# Minibinder mutants against a DM13 domain-containing protein

Target, a DM13 domain-containing protein from Alphaproteobacteria: MIIGQGAFTPGNGHDLRGGFTLTRQRGGVLMRTSADFFFDGSPEPGWALTLGLPVDAGDQAVQAAATATDFQRLPMNVAVSGEQTGLIPEAIDLDAYNTLFLWCYRFPFILGVGPIERV

Starting binder: GMSKEELLRMLEEIKEDYGGNPNLREGIIQIRNHIDLPENLKIIVEFLKKAKEEEEDPEVKEVFSDLIRDLKAHIRELERQ

Modelled complex:
């Protein structure tokens, strides 16, 4: 059962296109990127959840969000193109967040954001 | 100090010669994106230092050193404004 979806907006000089769906299933919520998903790469990309992080807010805002406790890292790999899936474990309270985003652990700037449209 | 135009030329040269290195490539992207923001550039300096420490190729380590030096000079130029 699909419970959310969104489209990515790129940030901080990167290219990020496509969208995602969130599907409730046994053990958690399955995140799936669209077939047209594309990401231009970074040294150590990672998926995360947060509250309302604007893409062009400047890097002080991004750095503050990256170090704040509201920033939930996800245990999912990042593929650079196409459909990919990852499980958001049930222990993570998805309802506490409204944005899925991509960032880099090495250079901790936002690479792009996907506001979650609940269905 | 180092002007914005001088730093951008250096970044293009590094991209052409070393753009296959993921940390240098990302550093270049972020320096360009934050070229007029000295506080953000200072953050980038610290990540470049960390990447340099991890780099095993001495030629590439020297590229990191040169980039860090010139980026710091540009930050000083911005702060004189």
């Amino acid at each position: 059962m699909i419970i959310g979806q969104g489209a990515f907006t790129p940030g901080n000089g990167h290219d990020l296109r496509g969208g995602f769906t969130l599907t409730r299933q046994r053990g958690g919520v399955l995140m799936r990127t669209s077939a047209d998903f594309f990401f231009d790469g970074s040294p150590e990309p990672g998926w995360a959840l947060t509250l309302g992080l604007p893409v062009d807010a400047g890097d002080q805002a991004v750095q503050a969000a990256a170090t704040a406790t509201d920033f939930q890292r996800l245990p999912m790999n990042v593929a650079v193109s196409g459909e990919q899936t990852g499980l958001i474990p049930e222990a993570i309270d998805l309802d506490a967040y409204n944005t899925l985003f991509l960032w880099c652990y090495r250079f901790p700037f936002i690479l792009g954001v996907g506001p979650i449209e609940r269905v | 100090g180092m002007s914005k135009e001088e730093l951008l030329r250096m970044l293009e040269e590094i991209k052409e010669d070393y753009g296959g290195n993921p940390n240098l490539r990302e550093g270049i992207i972020q320096i360009r994106n934050h070229i007029d923001l000295p506080e953000n550039l200072k953050i980038i300096v610290e990540f470049l230092k960390k990447a340099k420490e991890e780099e095993e190729d001495p030629e590439v380590k020297e590229v990191f050193s040169d980039l860090i030096r010139d980026l710091k000079a540009h930050i000083r130029e911005l702060e004189r404004q």

Binding was never measured; all structures and outcomes here were computed predictions.

## Helix 2 and the adjoining face of helix 3

Binder glutamate 26 to serine, glutamine 30 to alanine and phenylalanine 47 to glutamate: a far worse predicted binder. In helix 2, Glu26 had hydrogen bonded to target His14 and rested against target Pro43 and Phe107, while Gln30 had bonded to the backbone of target Asn12. Phe47, in helix 3, had covered target Phe107 and Pro108. The mutant could not be placed reliably, and no single mutation could be blamed. The starting design remained the parent.

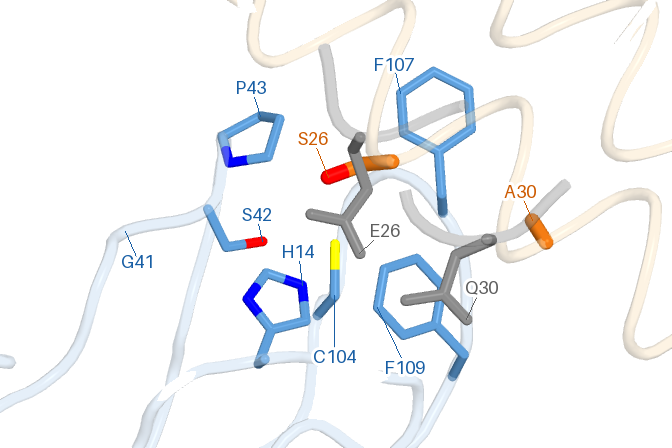
Glutamate 26 to serine and glutamine 30 to alanine, with old side chains gray, new ones orange, and target residues including His14, Pro43 and Phe107 blue. Dashes in these pictures mark polar contacts in a single prediction; the description keeps to bonds found in a majority of the models.

Changing isoleucine 29 to glutamate, histidine 34 to threonine and phenylalanine 47 to alanine improved predicted affinity. In helix 2, position 29 largely let go of target Gly13 and His14, and position 34 left target Phe109. Ala47 still met target Phe107, while binder Ile43 now reached target Pro108 and binder Leu37 reached target Gln60. Removing bulk may have let neighbouring residues settle closer. All three mutations were carried into the new parent.

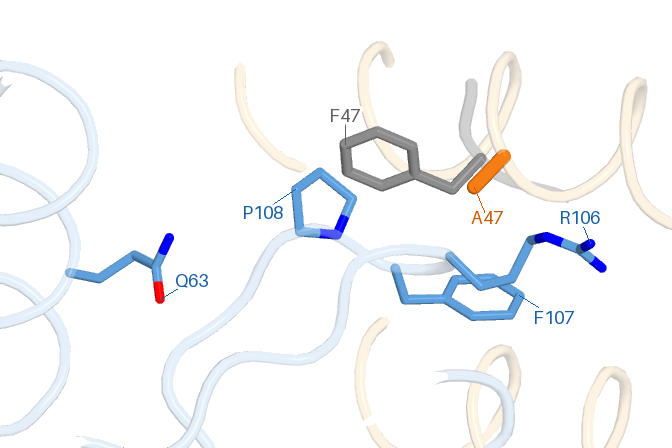
Phenylalanine 47 to alanine, beside target Arg106, Phe107 and Pro108.

With proline 22 to isoleucine, glutamate 29 to serine and isoleucine 44 to glutamate, the modelled interaction lost much of the parent's strength. Ile22 settled against target Ser42 and Pro43, and Ser29 made only glancing contacts. In helix 3, Ile44 had leaned on target Phe107 and Phe109, whereas Glu44 only grazed the former. A charge beside those rings was a plausible cost, though it was not tested alone. The parent was kept.

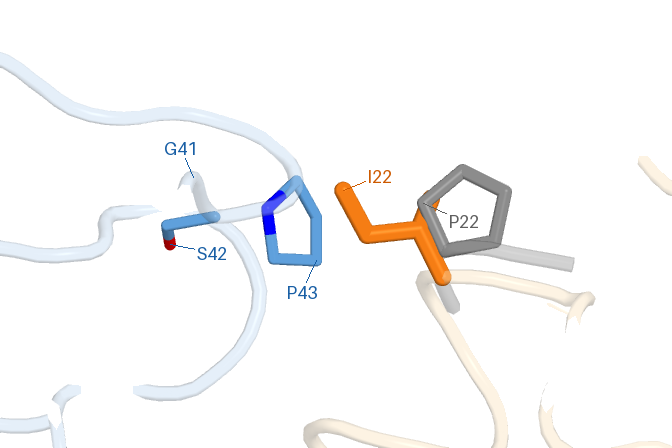
Proline 22 to isoleucine, with target Gly41, Ser42 and Pro43.

Proline 22 to valine and asparagine 23 to lysine: a much poorer binder in the prediction. Both sat in helix 2 near target Pro43, and Asn23 had hydrogen bonded to target Arg106. Lysine may have been repelled by that arginine, or proline may have helped shape the helix, but there was no dependable model of the complex to tell which. Neither mutation was retained.

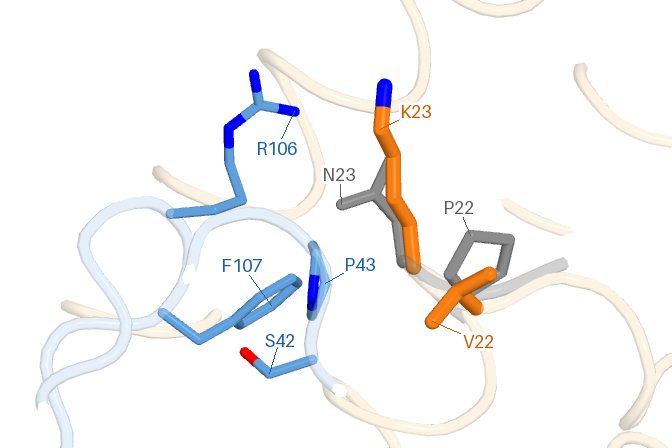
Proline 22 to valine and asparagine 23 to lysine, near target Pro43 and Arg106.

Reverting glutamate 29 to isoleucine raised the expected affinity. Glu29 had only skimmed target Asn12 and Gly13, while Ile29 lay against target Gly13 and His14. Binder Asn33 also moved its hydrogen bond from the backbone of target Asn12 to the side chain. Isoleucine probably covered this loop better than a carboxylate could, suggesting that the earlier triple mutant had gained despite Glu29. This mutant became the parent.

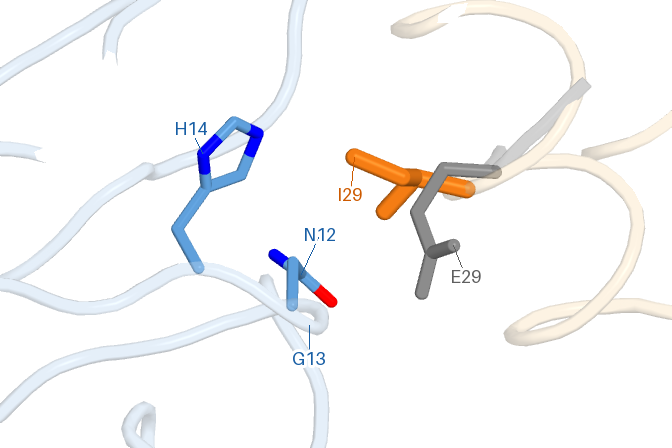
Glutamate 29 to isoleucine, with target Asn12, Gly13 and His14.

The mutant carrying asparagine 23 to glutamine and asparagine 33 to isoleucine made a weaker computed interaction than the parent. Gln23 stayed on target Pro43 but traded target Phe107 for Arg106. Further along helix 2, Ile33 still touched target Asn12 but could not hydrogen bond to it, and binder Ile29 and Asn40 lost contact with target His14 and Phe109, respectively. Either mutation could have loosened the fit, and both were dropped.

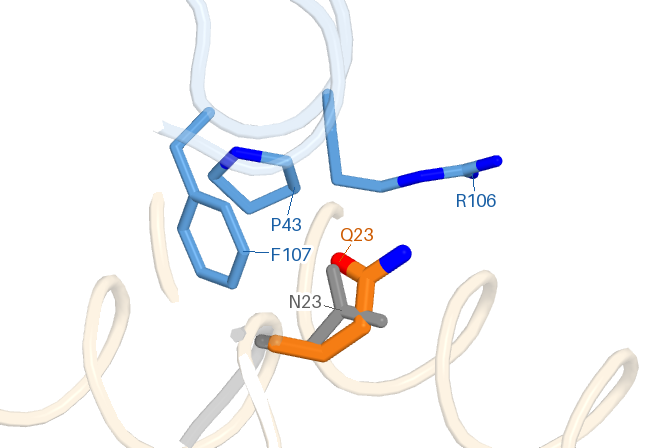
Asparagine 23 to glutamine, among target Pro43, Arg106 and Phe107.

## Around the target's His14 and Phe107 loops

Alanine 47 back to phenylalanine: a far worse predicted binder. The ring reached target Pro108 as well as Phe107, but contacts elsewhere gave way. Binder Glu26 fitted less closely against target His14, binder Asn33 lost its hydrogen bond to target Asn12, and binder Asn40 left target Phe109. This single mutation suggested that bulk at position 47 kept the rest of the interface from seating. Ala47 stayed.

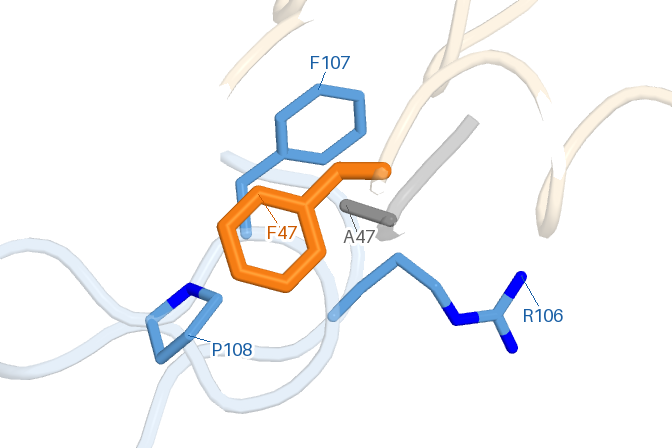
Alanine 47 to phenylalanine, next to target Arg106, Phe107 and Pro108.

Mutating isoleucine 29 to arginine and asparagine 40 to glutamine left predicted affinity about where it was. Arg29 kept contact with target His14, hydrogen bonded to the backbone of target Gly13 and formed a salt bridge with target Asp40. In helix 3, Gln40 met target Phe109 as Asn40 had. The new polar bonds may only have repaid the cost of ordering a flexible side chain and stripping its water. The parent was unchanged.

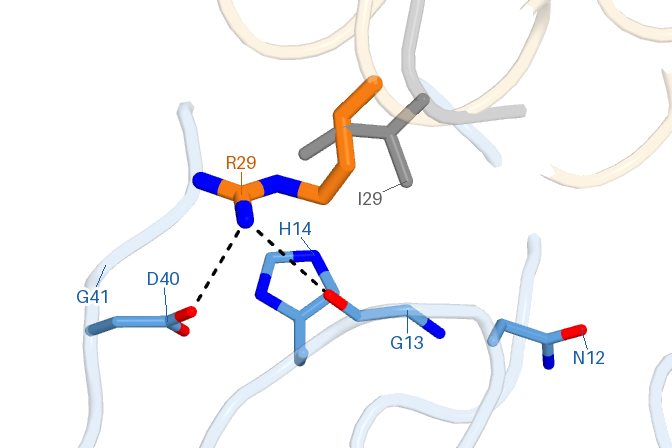
Isoleucine 29 to arginine, with target Gly13, His14 and Asp40.

With glutamate 26 to lysine, glutamine 30 to threonine and threonine 34 to tryptophan, the modelled interaction fell far below the parent's. Lys26 still hydrogen bonded to target His14, and Trp34 found target Pro108, but the binder sat differently. Thr30 lacked the bond to the backbone of target Asn12, and binder Ile29 moved from target Gly13 and His14 to Phe109. The new contacts apparently did not make up for displacing helix 2, and the mutant was set aside.

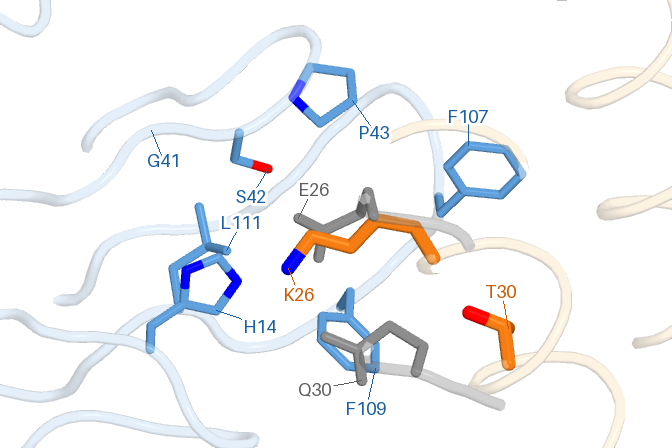
Glutamate 26 to lysine and glutamine 30 to threonine, near target His14, Phe107 and Phe109.

Isoleucine 29 to arginine and asparagine 33 to glutamate: essentially no change in predicted binding. Arg29 again engaged target Gly13, His14 and Asp40. Glu33 lay against target Asn12 and Gly13, but lost the hydrogen bond to the former and brought a negative charge close to target Asp59. Gains and losses may have cancelled, or both may have been small. The parent kept Ile29 and Asn33.

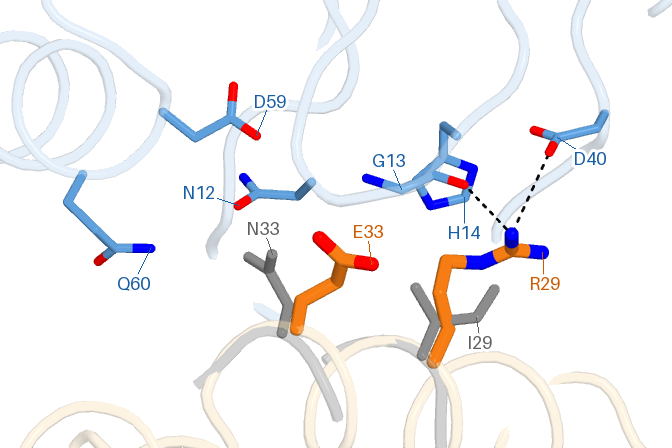
Isoleucine 29 to arginine and asparagine 33 to glutamate, with target Asn12, His14, Asp40 and Asp59.

Changing alanine 47 to serine and lysine 50 to glutamate improved computed affinity. Ser47 remained against target Phe107 and added a hydrogen bond to the backbone of target Arg106. One turn along helix 3, Lys50 had made no lasting contact, whereas Glu50 formed a salt bridge with that same arginine. A small hydrogen bond donor and a complementary charge both seemed to suit this loop, although their shares were not separated. The double mutant became the parent.

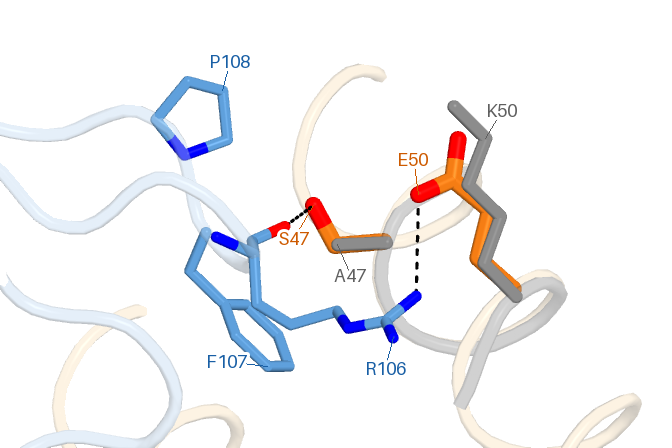
Alanine 47 to serine and lysine 50 to glutamate, beside target Arg106, Phe107 and Pro108.

The mutant with leucine 37 to tyrosine and serine 47 to phenylalanine made a far weaker predicted interaction. In the loop between helices 2 and 3, Tyr37 gave up leucine's contact with target Gln60. Phe47 touched target Phe107 but lost the bond to the backbone of target Arg106, and binder Arg25 lost its salt bridge to target Asp40. This fitted the earlier sign of crowding at position 47, though Tyr37 may have contributed. Neither was kept.

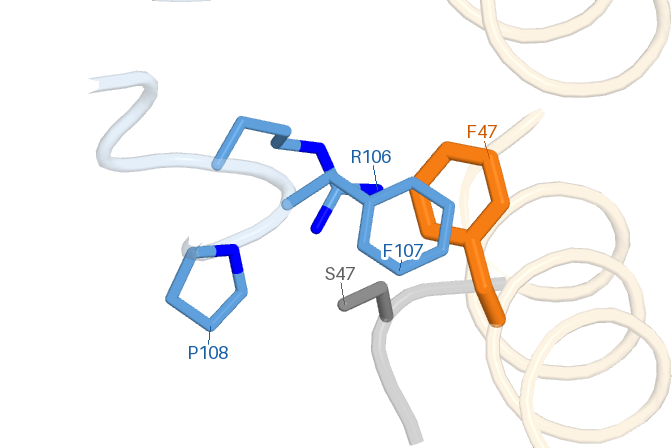
Serine 47 to phenylalanine, with target Arg106, Phe107 and Pro108.

## The helix 2 face across target Pro43, His14 and Asn12

Glutamate 26 to phenylalanine: a far poorer binder as modelled. The ring kept contact with target His14, Pro43 and Phe107 and extended to target Gly41, Ser42, Cys104 and Leu111, but could not hydrogen bond to the histidine. Binder Gln30 took over that role and left the backbone of target Asn12, while the salt bridge from binder Arg25 to target Asp40 disappeared. Filling the site seemed a poor substitute for the polar network, and Glu26 stayed.

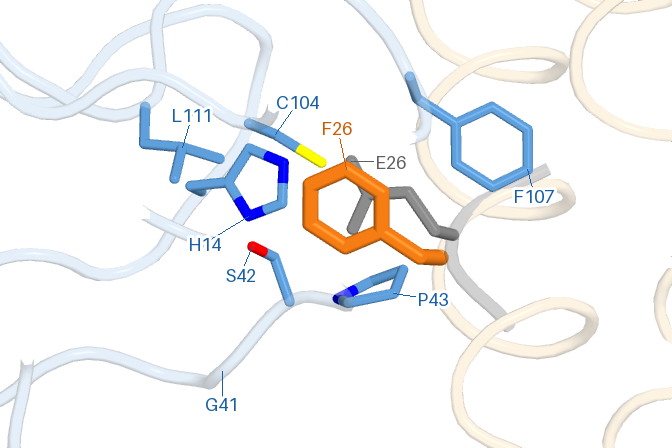
Glutamate 26 to phenylalanine, among target His14, Pro43, Cys104, Phe107 and Leu111.

Combining glutamate 26 to threonine, isoleucine 44 to leucine and serine 47 to isoleucine sharply weakened predicted affinity. No trustworthy binding arrangement emerged. Threonine was probably too short to reach target His14, isoleucine could not make serine's bond to target Arg106, and leucine may have fitted target Phe107 and Phe109 differently. The effects could not be separated, and the parent was retained.

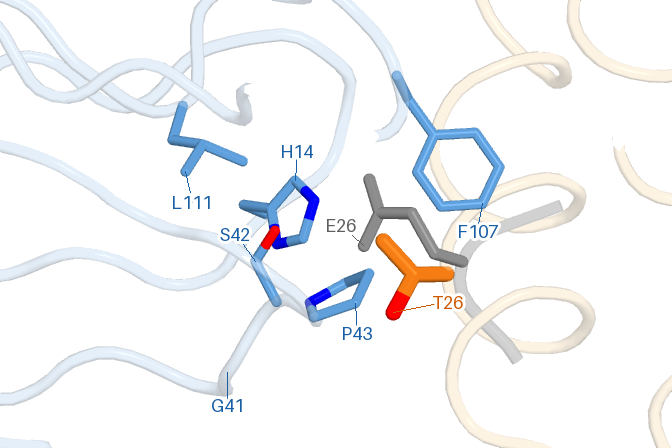
Glutamate 26 to threonine, near target His14, Pro43 and Phe107.

With glutamate 26 to proline alone, the computed interaction lost a great deal of strength, and the binder's position became uncertain. Proline removed the carboxylate that had bonded to target His14 and, lacking a backbone amide hydrogen, may also have distorted helix 2. It was not carried forward.

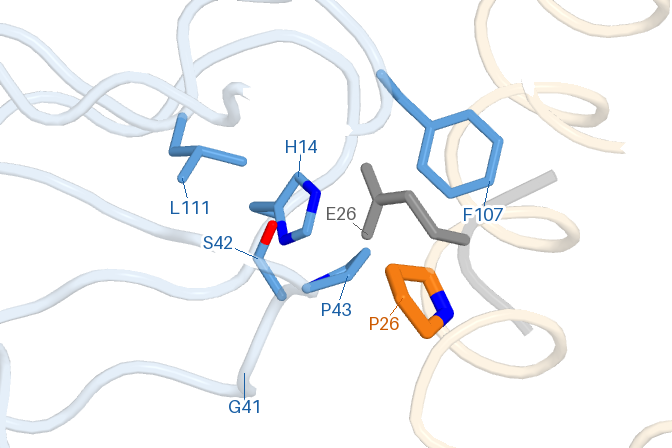
Glutamate 26 to proline, with target His14, Pro43 and Phe107.

Glycine 27 to tyrosine and asparagine 33 to tyrosine: a far worse binder by prediction. Gly27 had just brushed target Phe107, so a large ring there may have had no room, while replacing Asn33 removed the amide that bonded to target Asn12. The complex was too uncertain to confirm either explanation, and both mutations were discarded.

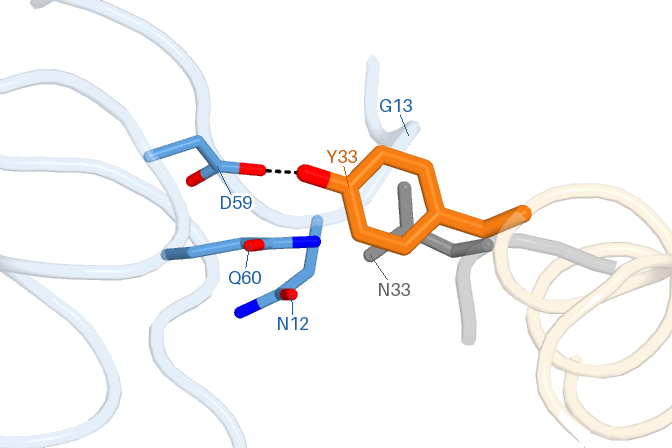
Asparagine 33 to tyrosine, beside target Asn12, Gly13, Asp59 and Gln60.

Mutating glutamate 26 to arginine, asparagine 33 to arginine and alanine 51 to leucine greatly lowered expected affinity. The partners of target His14 and Asn12 both became long and positive, and position 51 in helix 3, previously in faint contact with target Arg106, grew bulkier. The mutant found no well-defined place on the target. Losing Glu26 may have been enough to account for this. The parent stood.

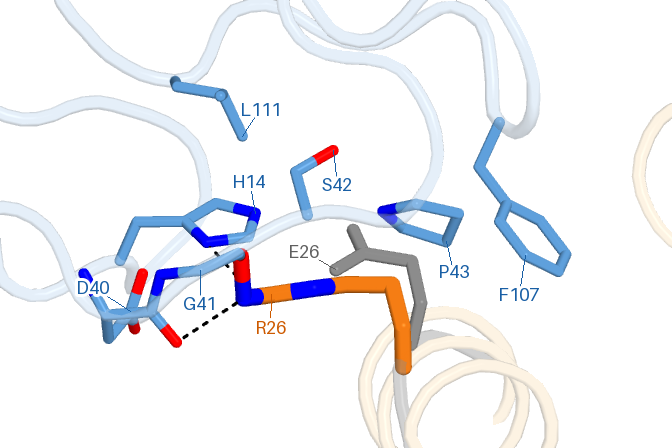
Glutamate 26 to arginine, near target His14, Asp40, Pro43 and Phe107.

## The edges at target Gln60 and Arg106

With leucine 37 to proline, asparagine 40 to histidine and glutamate 54 to leucine, the modelled interaction was weaker than the parent's. Pro37 withdrew from target Gln60, and His40 lost asparagine's hydrogen bond to that residue while only grazing target Phe109. Further along helix 3, Leu54 could not keep the salt bridge to target Arg106. Each mutation removed a contact and may have shared in the cost. None was adopted.

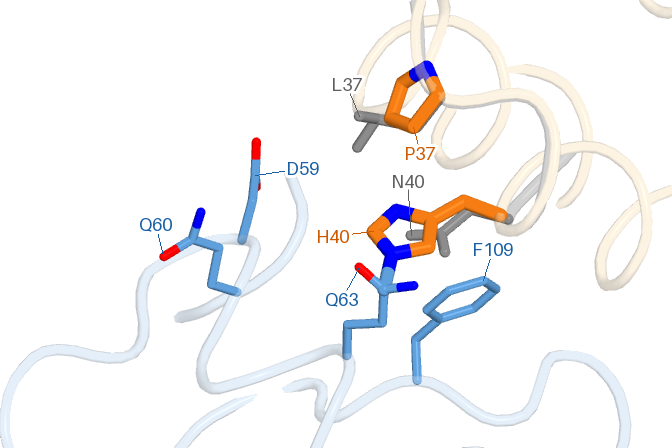
Leucine 37 to proline and asparagine 40 to histidine, with target Asp59, Gln60, Gln63 and Phe109.

## The whole interface

The best design differed from the start by histidine 34 to threonine, phenylalanine 47 to serine and lysine 50 to glutamate. It was predicted to bind far better than the starting design, and its interface was modelled with confidence.

Best design: GMSKEELLRMLEEIKEDYGGNPNLREGIIQIRNTIDLPENLKIIVESLKEAKEEEEDPEVKEVFSDLIRDLKAHIRELERQ

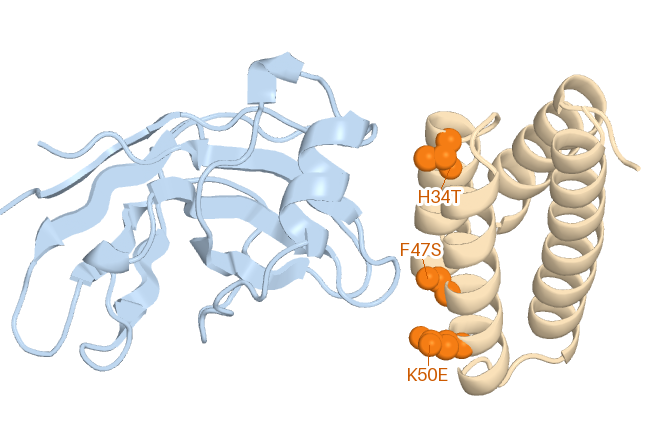
The whole final complex, with the target pale blue, the binder pale orange and side chains that differ from the start as orange spheres.

On binder helix 2, the predictions favored a mostly polar face: Glu26 hydrogen bonded to target His14, the amides of Gln30 and Asn33 bonded to target Asn12, and Arg25 paired with target Asp40. Every mutant lacking Glu26 fared far worse, although only phenylalanine and proline were tested alone. Position 29 preferred a side chain that covered target Gly13 and His14. Isoleucine did better than glutamate, and arginine looked comparable to isoleucine in double mutants.

On helix 3, they favored aliphatic Ile43, Ile44 and Leu48 against the target's nonpolar stretch of Phe107, Pro108 and Phe109, with a small residue at position 47. The best combination put binder Ser47 at the backbone of target Arg106 and the acidic Glu50 and Glu54 at its side chain. Binder Leu37 and Asn40 held the edge at target Gln60.

The predictions most clearly disfavored replacing Glu26 or putting phenylalanine at position 47. Combined mutants also cautioned against a charge at position 44, bulk at position 27 and lysine at position 23. Overall, they favored side chains that let both helices seat together over larger ones that added local contact at their neighbours' expense.